Mutating a minibinder against a TenpIN family toxin

The target was a bacterial toxin of the TenpIN family, from a type III toxin-antitoxin system, or possibly one domain of it. The site was a helical surface mixing hydrophobic and charged side chains, bordered by loops. All structures and effects on binding reported here came from computation, with no experiment behind them.

Target sequence: MAKIKLHQLTQDFYDEHSHLTEIADKNSNGNLEDKGRGYGVLMIQIKGYQFAIPLRSKMKHKENFPTKVYTQHNKQYRKGLDYTKAIIITDPRFVSHRSFKIPQDEFLKIVNSENRIIQSFEKYVNRYVQAYNTGDENILRRYQFSTLQNYHTELGCVSITNYSEQQTS

Starting binder, 80 residues: DLYDEHTEAFRLLTSALSSPKEKEILIEVFAEIWDGGKGEAAVAAVREALAQASEAGRRERKREFARRLIEKFRRKRRRQ

Predicted starting complex, target first:
């Protein structure tokens, strides 16, 4: 049975990935106790790639799996897995063996929802790929802050223009 | 390691429950057990309860155990 763990990312990860479009930086967790460690991730495999989905706080968008909904300064926020900041990990040296700890009730929500998280994240990724391949600008606009924009090759994205060029005589 | 065993015990019990409300309460139960340093004892208790069940009765035994934990938790919260 696959074991769910939340992981820390290594310093090499942060040093080598800071240039990626829309990547969450080391301090974007919002939790002061974790700033030195960065954010935790859930590792999920879909489409033959290992994705690290970061835990983040102060999310207002809906492309996430919430582990807690809370109010701060009369505004409602979500904590949980931020699908928009997912990163493909190609080298195991970027993922620490050390567990990333969160409140146990929040962690057990992830455990209880493992299949739902996998299915909803895969749907999030597939929607981007389909929108890119068909040129659906309304949907693509919704992904403007998504890290998936870094992964057109890995995700098999093919523009209509590129597809036409592949059909040479 | 104990973290993995705690998670597995939780999954075994939640798999026998169909009520989302019961699953949510069980999350709180297991979080309190773990935070109170009682995770090892809880894992052992789950294993003992299931080891005594027949193969045919394991799902019902899981359900009974989970509901007993939930009821203990509810009584404790009412007294506090």
């Amino acid at each position: 049975m696959a074991k769910i763990k939340l992981h820390q990312l290594t310093q090499d990860f942060y040093d080598e990935h800071s240039h990626l479009t829309e990547i969450a930086d080391k301090n974007s967790n919002g939790n002061l106790e974790d700033k030195g460690r960065g954010y935790g991730v859930l590792m999920i495999q879909i489409k033959g790639y290992q994705f690290a989905i970061p835990l983040r706080s102060k999310m207002k968008h809906k492309e996430n799996f919430p582990t807690k909904v809370y109010t701060q300064h009369n505004k409602q926020y979500r904590k949980g897995l931020d699908y928009t900041k997912a990163i493909i990990i190609t080298d195991p040296r970027f993922v620490s063996h050390r567990s990333f700890k969160i409140p146990q009730d929040e962690f057990l929500k992830i455990v209880n929802s493992e299949n739902r998280i996998i299915q909803s994240f895969e749907k999030y990724v597939n929607r981007y790929v389909q929108a890119y391949n068909t040129g659906d600008e309304n949907i693509l606009r919704r992904y403007q802050f998504s890290t998936l924009q870094n992964y057109h090759t890995e995700l098999g994205c093919v523009s209509i223009t590129n597809y036409s060029e592949q059909q040479t005589s | 390691d104990l973290y993995d065993e705690h998670t597995e015990a939780f999954r075994l019990l939640t798999s026998a429950l169909s009520s989302p409300k019961e699953k949510e309460i069980l999350i709180e139960v297991f979080a309190e057990i773990w935070d109170g340093g009682k995770g090892e004892a809880a894992v052992a208790a789950v294993r003992e309860a299931l080891a005594q069940a027949s193969e045919a009765g394991r799902r019902e035994r899981k359900r009974e155990f989970a509901r007993r934990l939930i009821e203990k938790f509810r009584r404790k919260r009412r007294r506090q």

The binder's first two helices faced the target's Phe107, Leu108, Val111 and their polar neighbours. Each round mutated the parent sequence, meaning the best design up to that point.

The binder bearing D4A and I27D was predicted to underperform the parent sequence by a wide margin. Asp4 had formed a salt bridge with the target's Lys3, and Ile27 had rested against its Asp105, Leu108, Lys109 and Asn112. No reliable complex emerged. Losing the bridge or pressing a carboxylate against Leu108 could each have been costly.

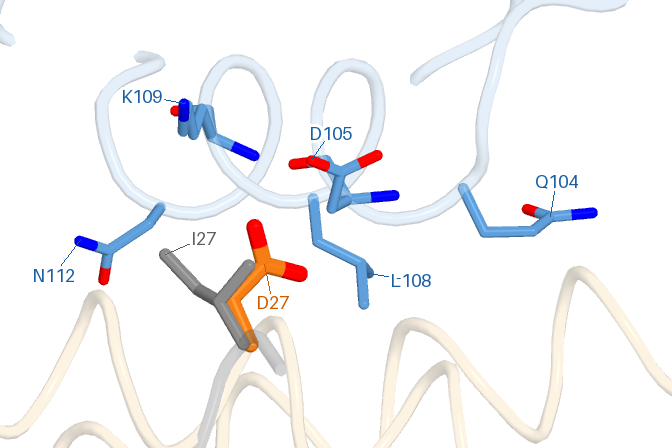
I27D overlaid on the parent pose near target Asp105, Leu108, Lys109 and Asn112, with the old side chain gray, the new one orange and target residues blue. Each close-up shows one of several predicted models, with close polar atoms joined by dashes; the text goes by what most predictions agree on, which may be fewer bonds.

The short version for T14I and I27Y: much worse predicted binding. Thr14 had only grazed the target's Asn112, while Ile27 had sat snugly against the target helix. The variant could not be placed with confidence. Tyrosine may have been too bulky, but its effect was inseparable from that of T14I.

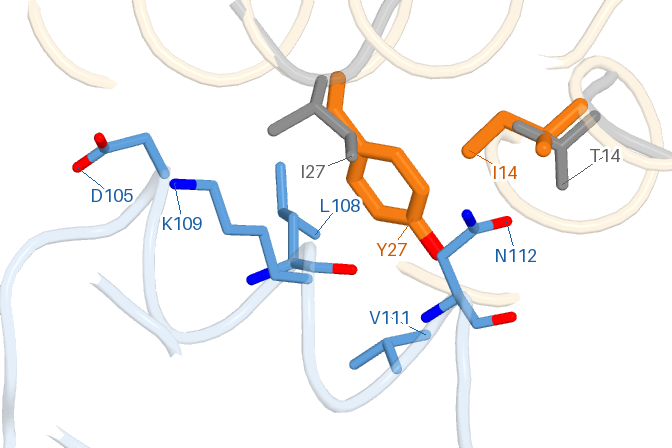
T14I and I27Y overlaid on the parent pose near target Leu108, Val111 and Asn112.

With E24D and E64A, the complex was expected to form more readily, and both mutations were kept. Neither position held a steady target contact before or after. Elsewhere, binder Tyr3 gained packing on target Lys101 and Thr7 on Phe107, while Asp4 let go of Lys3. Any benefit was presumably indirect.

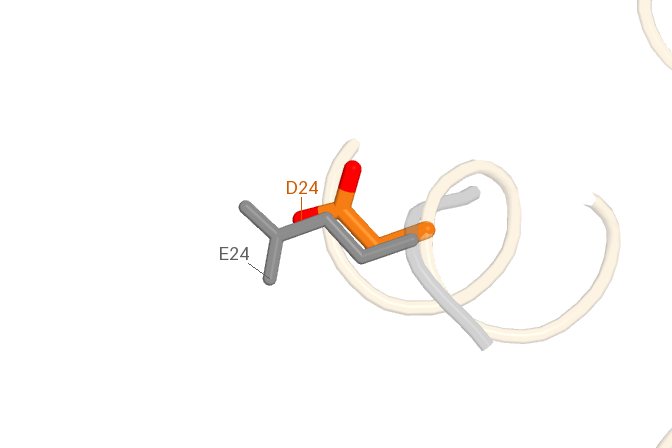
E24D, with no target residue near enough to draw.

Status of R11K and F30M: predicted affinity fell sharply from the parent sequence. Arg11 had made a salt bridge with the target's Glu114, and Phe30 had brushed its Leu108. The modelled binding mode became uncertain. Lysine kept the charge without arginine's reach or forked tip, and methionine gave up an aromatic ring; either might have mattered.

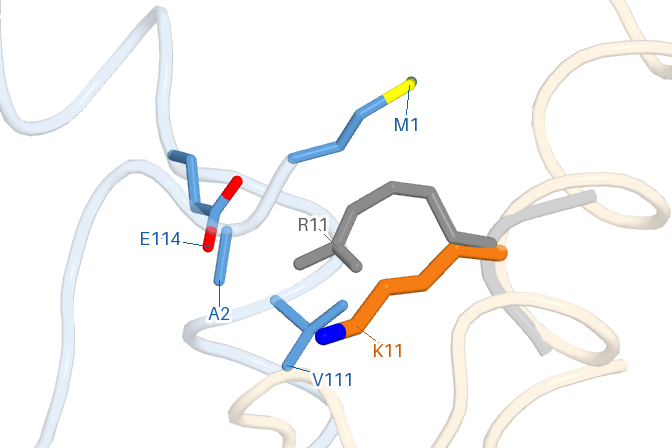
R11K overlaid on the parent pose near target Val111 and Glu114.

Bearing F30V alone, the binder was predicted to bind far less strongly. No dependable pose remained, and Phe30's faint contact with target Leu108 hardly explained that. The ring may have braced the binder's own helices, a job that neither valine nor methionine would necessarily fill.

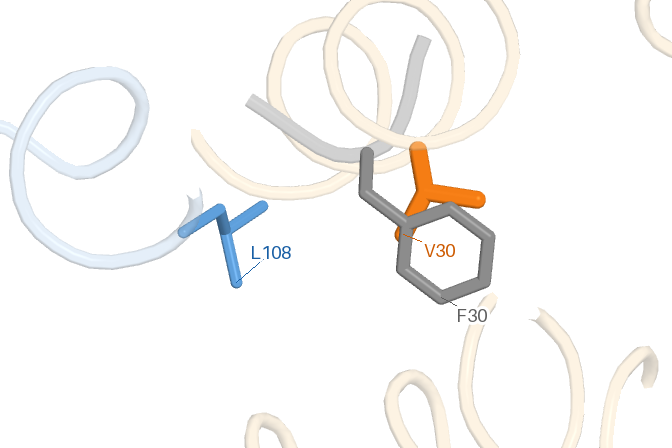
F30V overlaid on the parent pose beside target Leu108.

The next round paired F10S with I27A, and its predicted standing was below the parent sequence. Phe10 had covered the target's Leu108, Val111 and Asn112, sharing Leu108 and Asn112 with Ile27. The smaller side chains gave no trustworthy complex, plausibly because too little hydrophobic surface remained to cover that patch.

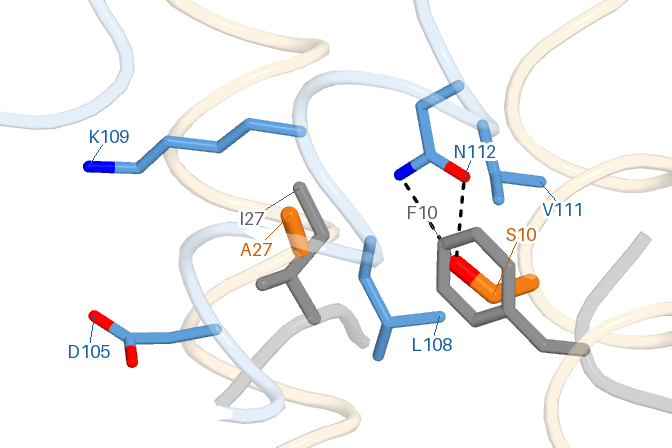
F10S and I27A near target Leu108, Val111 and Asn112.

The binder bearing W34H greatly underperformed the parent sequence in the predictions. Trp34 had lain against the target's Gln104, and with histidine the placement was unresolved. A smaller, more polar ring probably offered the glutamine less surface to lean on.

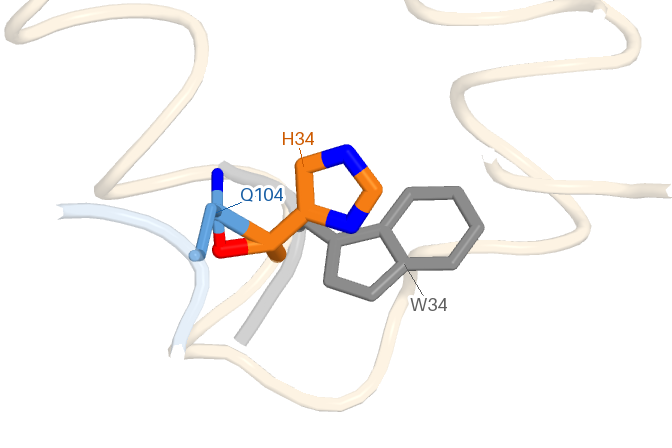
W34H beside target Gln104.

The short version for R11S and D35L: binding was predicted to be far weaker. Arg11 had paired with target Glu114, whereas Asp35 had no lasting target contact. No convincing pose was found. Short, neutral serine could not have made the salt bridge, though D35L might also have contributed.

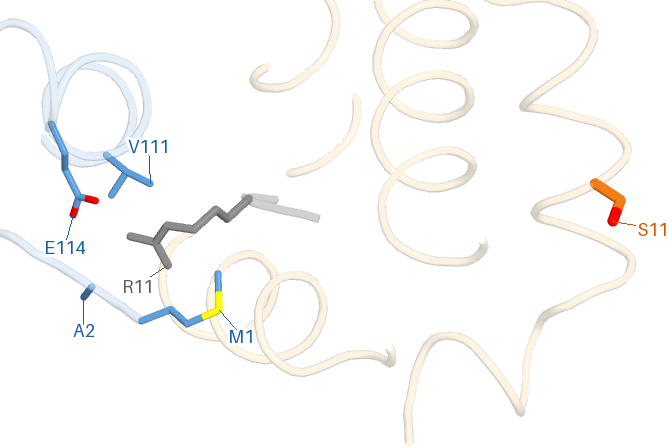
R11S overlaid on the parent pose near target Val111 and Glu114.

With R11I alone, the complex was expected to form much less readily. Isoleucine had no charge to offer target Glu114, and the binder again lacked a reliable placement. Together with the lysine and serine variants, this suggested a need for arginine's particular combination of length, charge and hydrogen bonding.

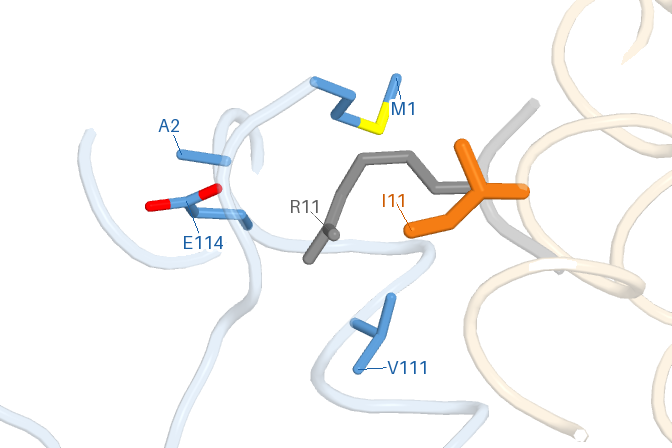
R11I near target Val111 and Glu114.

Status of H6K and E8V: computed affinity was greatly diminished versus the parent sequence. His6 had packed against and hydrogen-bonded to the target's Gln104, while Glu8 had no steady partner on the target. The variant's pose was uncertain. Flexible lysine may have replaced the ring poorly, or valine may have weakened the helix.

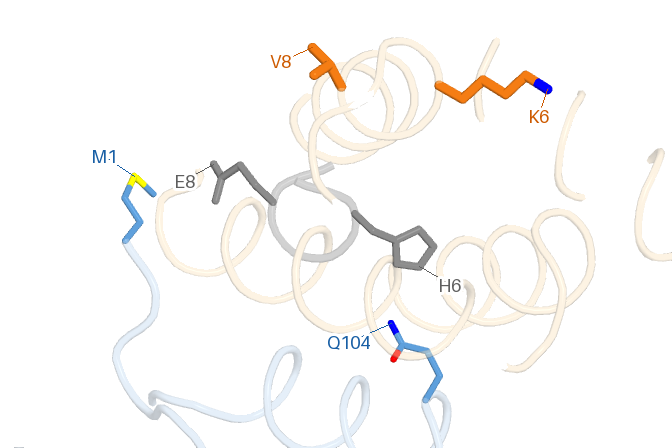
H6K and E8V overlaid on the parent pose near target Met1 and Gln104.

Bearing P20E, the binder was predicted to bind more strongly, and the mutation was carried forward. Pro20, in the second helix, had made no consistent target contact. Glu20 formed a salt bridge with the target's Arg116, so the gain probably came from giving that positive charge a partner.

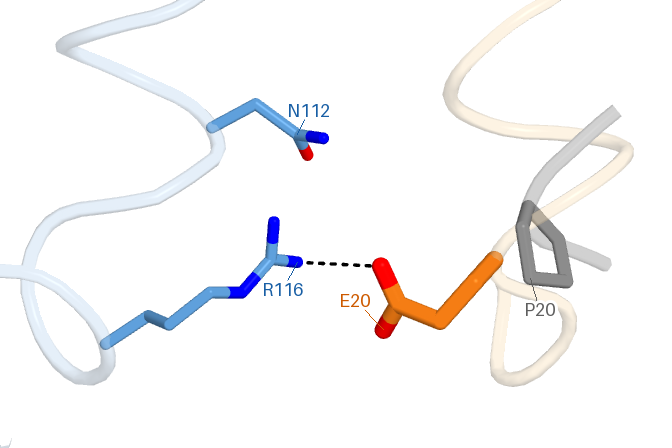
P20E near target Asn112 and Arg116.

The following round combined G36N and F65E, which far outperformed the parent sequence in the predictions, and both were retained. Neither position steadily touched the target before or after. Binder Tyr3 gained a hydrogen bond to target Gln104, and Ala31 gained packing on it. Meanwhile Asp1 lost a salt bridge to Lys101, Tyr3 a hydrogen bond to the Ile102 backbone, and Thr7 one to Gln104. These exchanges did not clearly explain so large a gain.

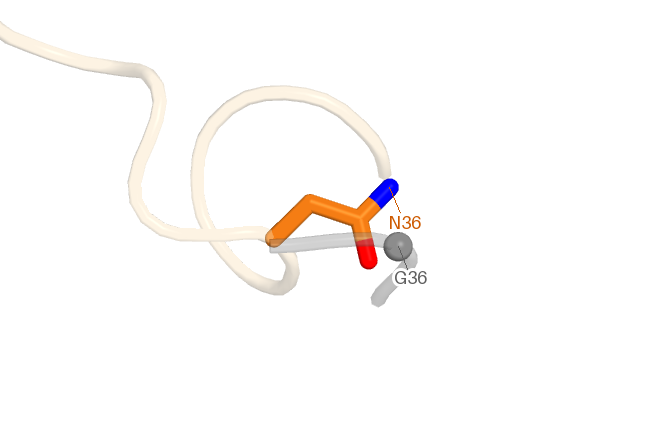
G36N, with no target residue within drawing range.

The binder bearing E20I was predicted to fall far short of the parent sequence. The salt bridge to target Arg116 disappeared, isoleucine found no steady contact, and binder Tyr3 lost its hydrogen bond to Gln104. Since proline had not engaged Arg116 either, the carboxylate appeared to be what counted.

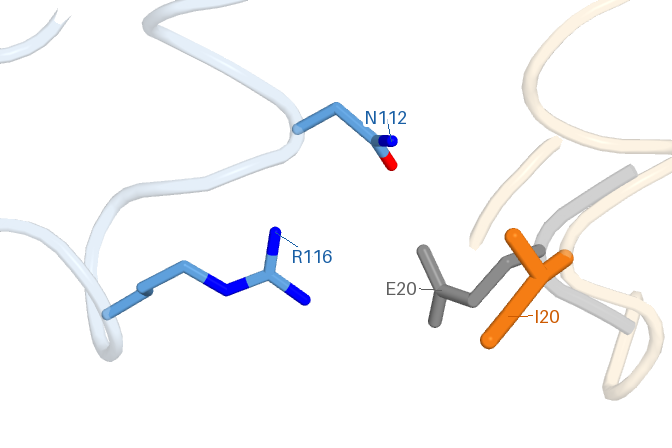
E20I near target Asn112 and Arg116.

The short version for Y3F and D4K: much poorer computed binding. Tyr3 had packed on the target's Lys101, Gln104 and Phe107 and hydrogen-bonded to Gln104. Asp4 had by then come to touch Lys3 and form a salt bridge with Lys5. No credible pose survived. Phenylalanine lacked the hydroxyl, and lysine put a positive charge beside two target lysines, so either could have been responsible.

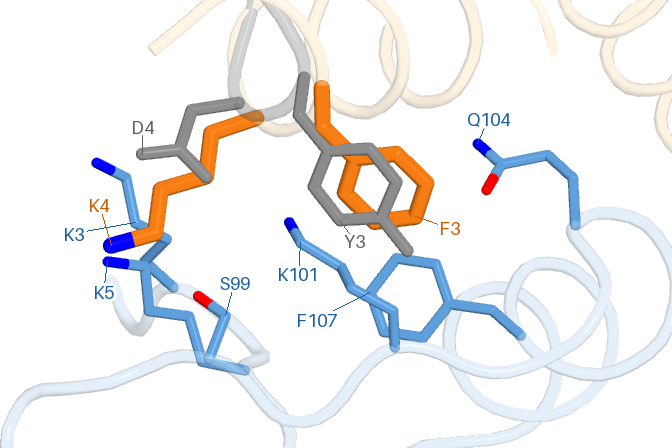
Y3F and D4K overlaid on the parent pose near target Lys3, Lys5, Lys101, Gln104 and Phe107.

With T14I alone, the complex was expected to form far less readily. The pose became unreliable, which Thr14's marginal contact with target Asn112 did little to explain. A larger, nonpolar side chain may have crowded the asparagine. The result also meant that the earlier loss with T14I and I27Y could not be pinned on tyrosine.

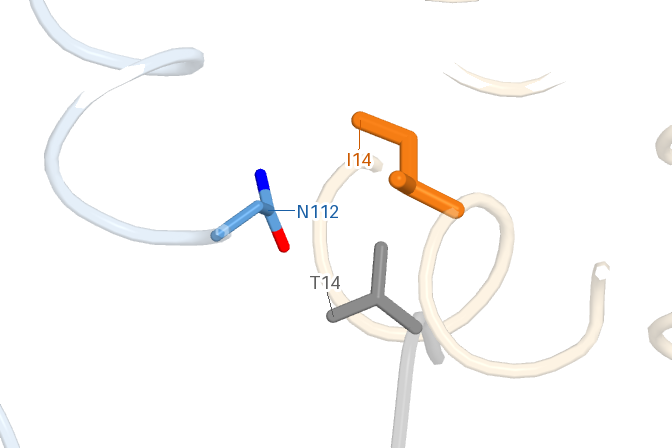
T14I beside target Asn112.

The best design overall carried P20E, E24D, G36N, E64A and F65E. It had a confidently modelled interface and was predicted to bind far better than the starting binder.

Final sequence: DLYDEHTEAFRLLTSALSSEKEKDILIEVFAEIWDNGKGEAAVAAVREALAQASEAGRRERKRAEARRLIEKFRRKRRRQ

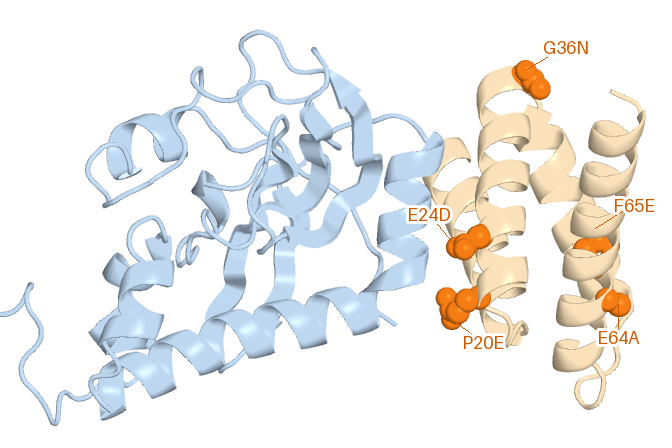
The final complex, with the target pale blue, the binder pale orange and side chains that differ from the start as orange spheres.

For this target, the predictions favored a hydrophobic centre, with binder Phe10 and Ile27 covering target Leu108 and Thr7 against Phe107 and Val111, although Phe10 and Ile27 were only changed alongside other mutations. Target Gln104 was surrounded by the binder's Tyr3, His6, Ala31 and Trp34, and the large ring at position 34 had the most direct support. Complementary charges lined the edges: binder Arg11 for target Glu114, Glu20 for Arg116 and, less certainly, Asp4 near Lys3 and Lys5.

The predictions argued against isoleucine in place of Arg11 or Glu20, against shrinking Trp34, and more tentatively against small or charged residues in the centre. They also favored keeping Phe30 and Thr14 despite their slight contacts, while the paired mutations away from the interface showed that predicted binding could improve without the changed residues touching the target.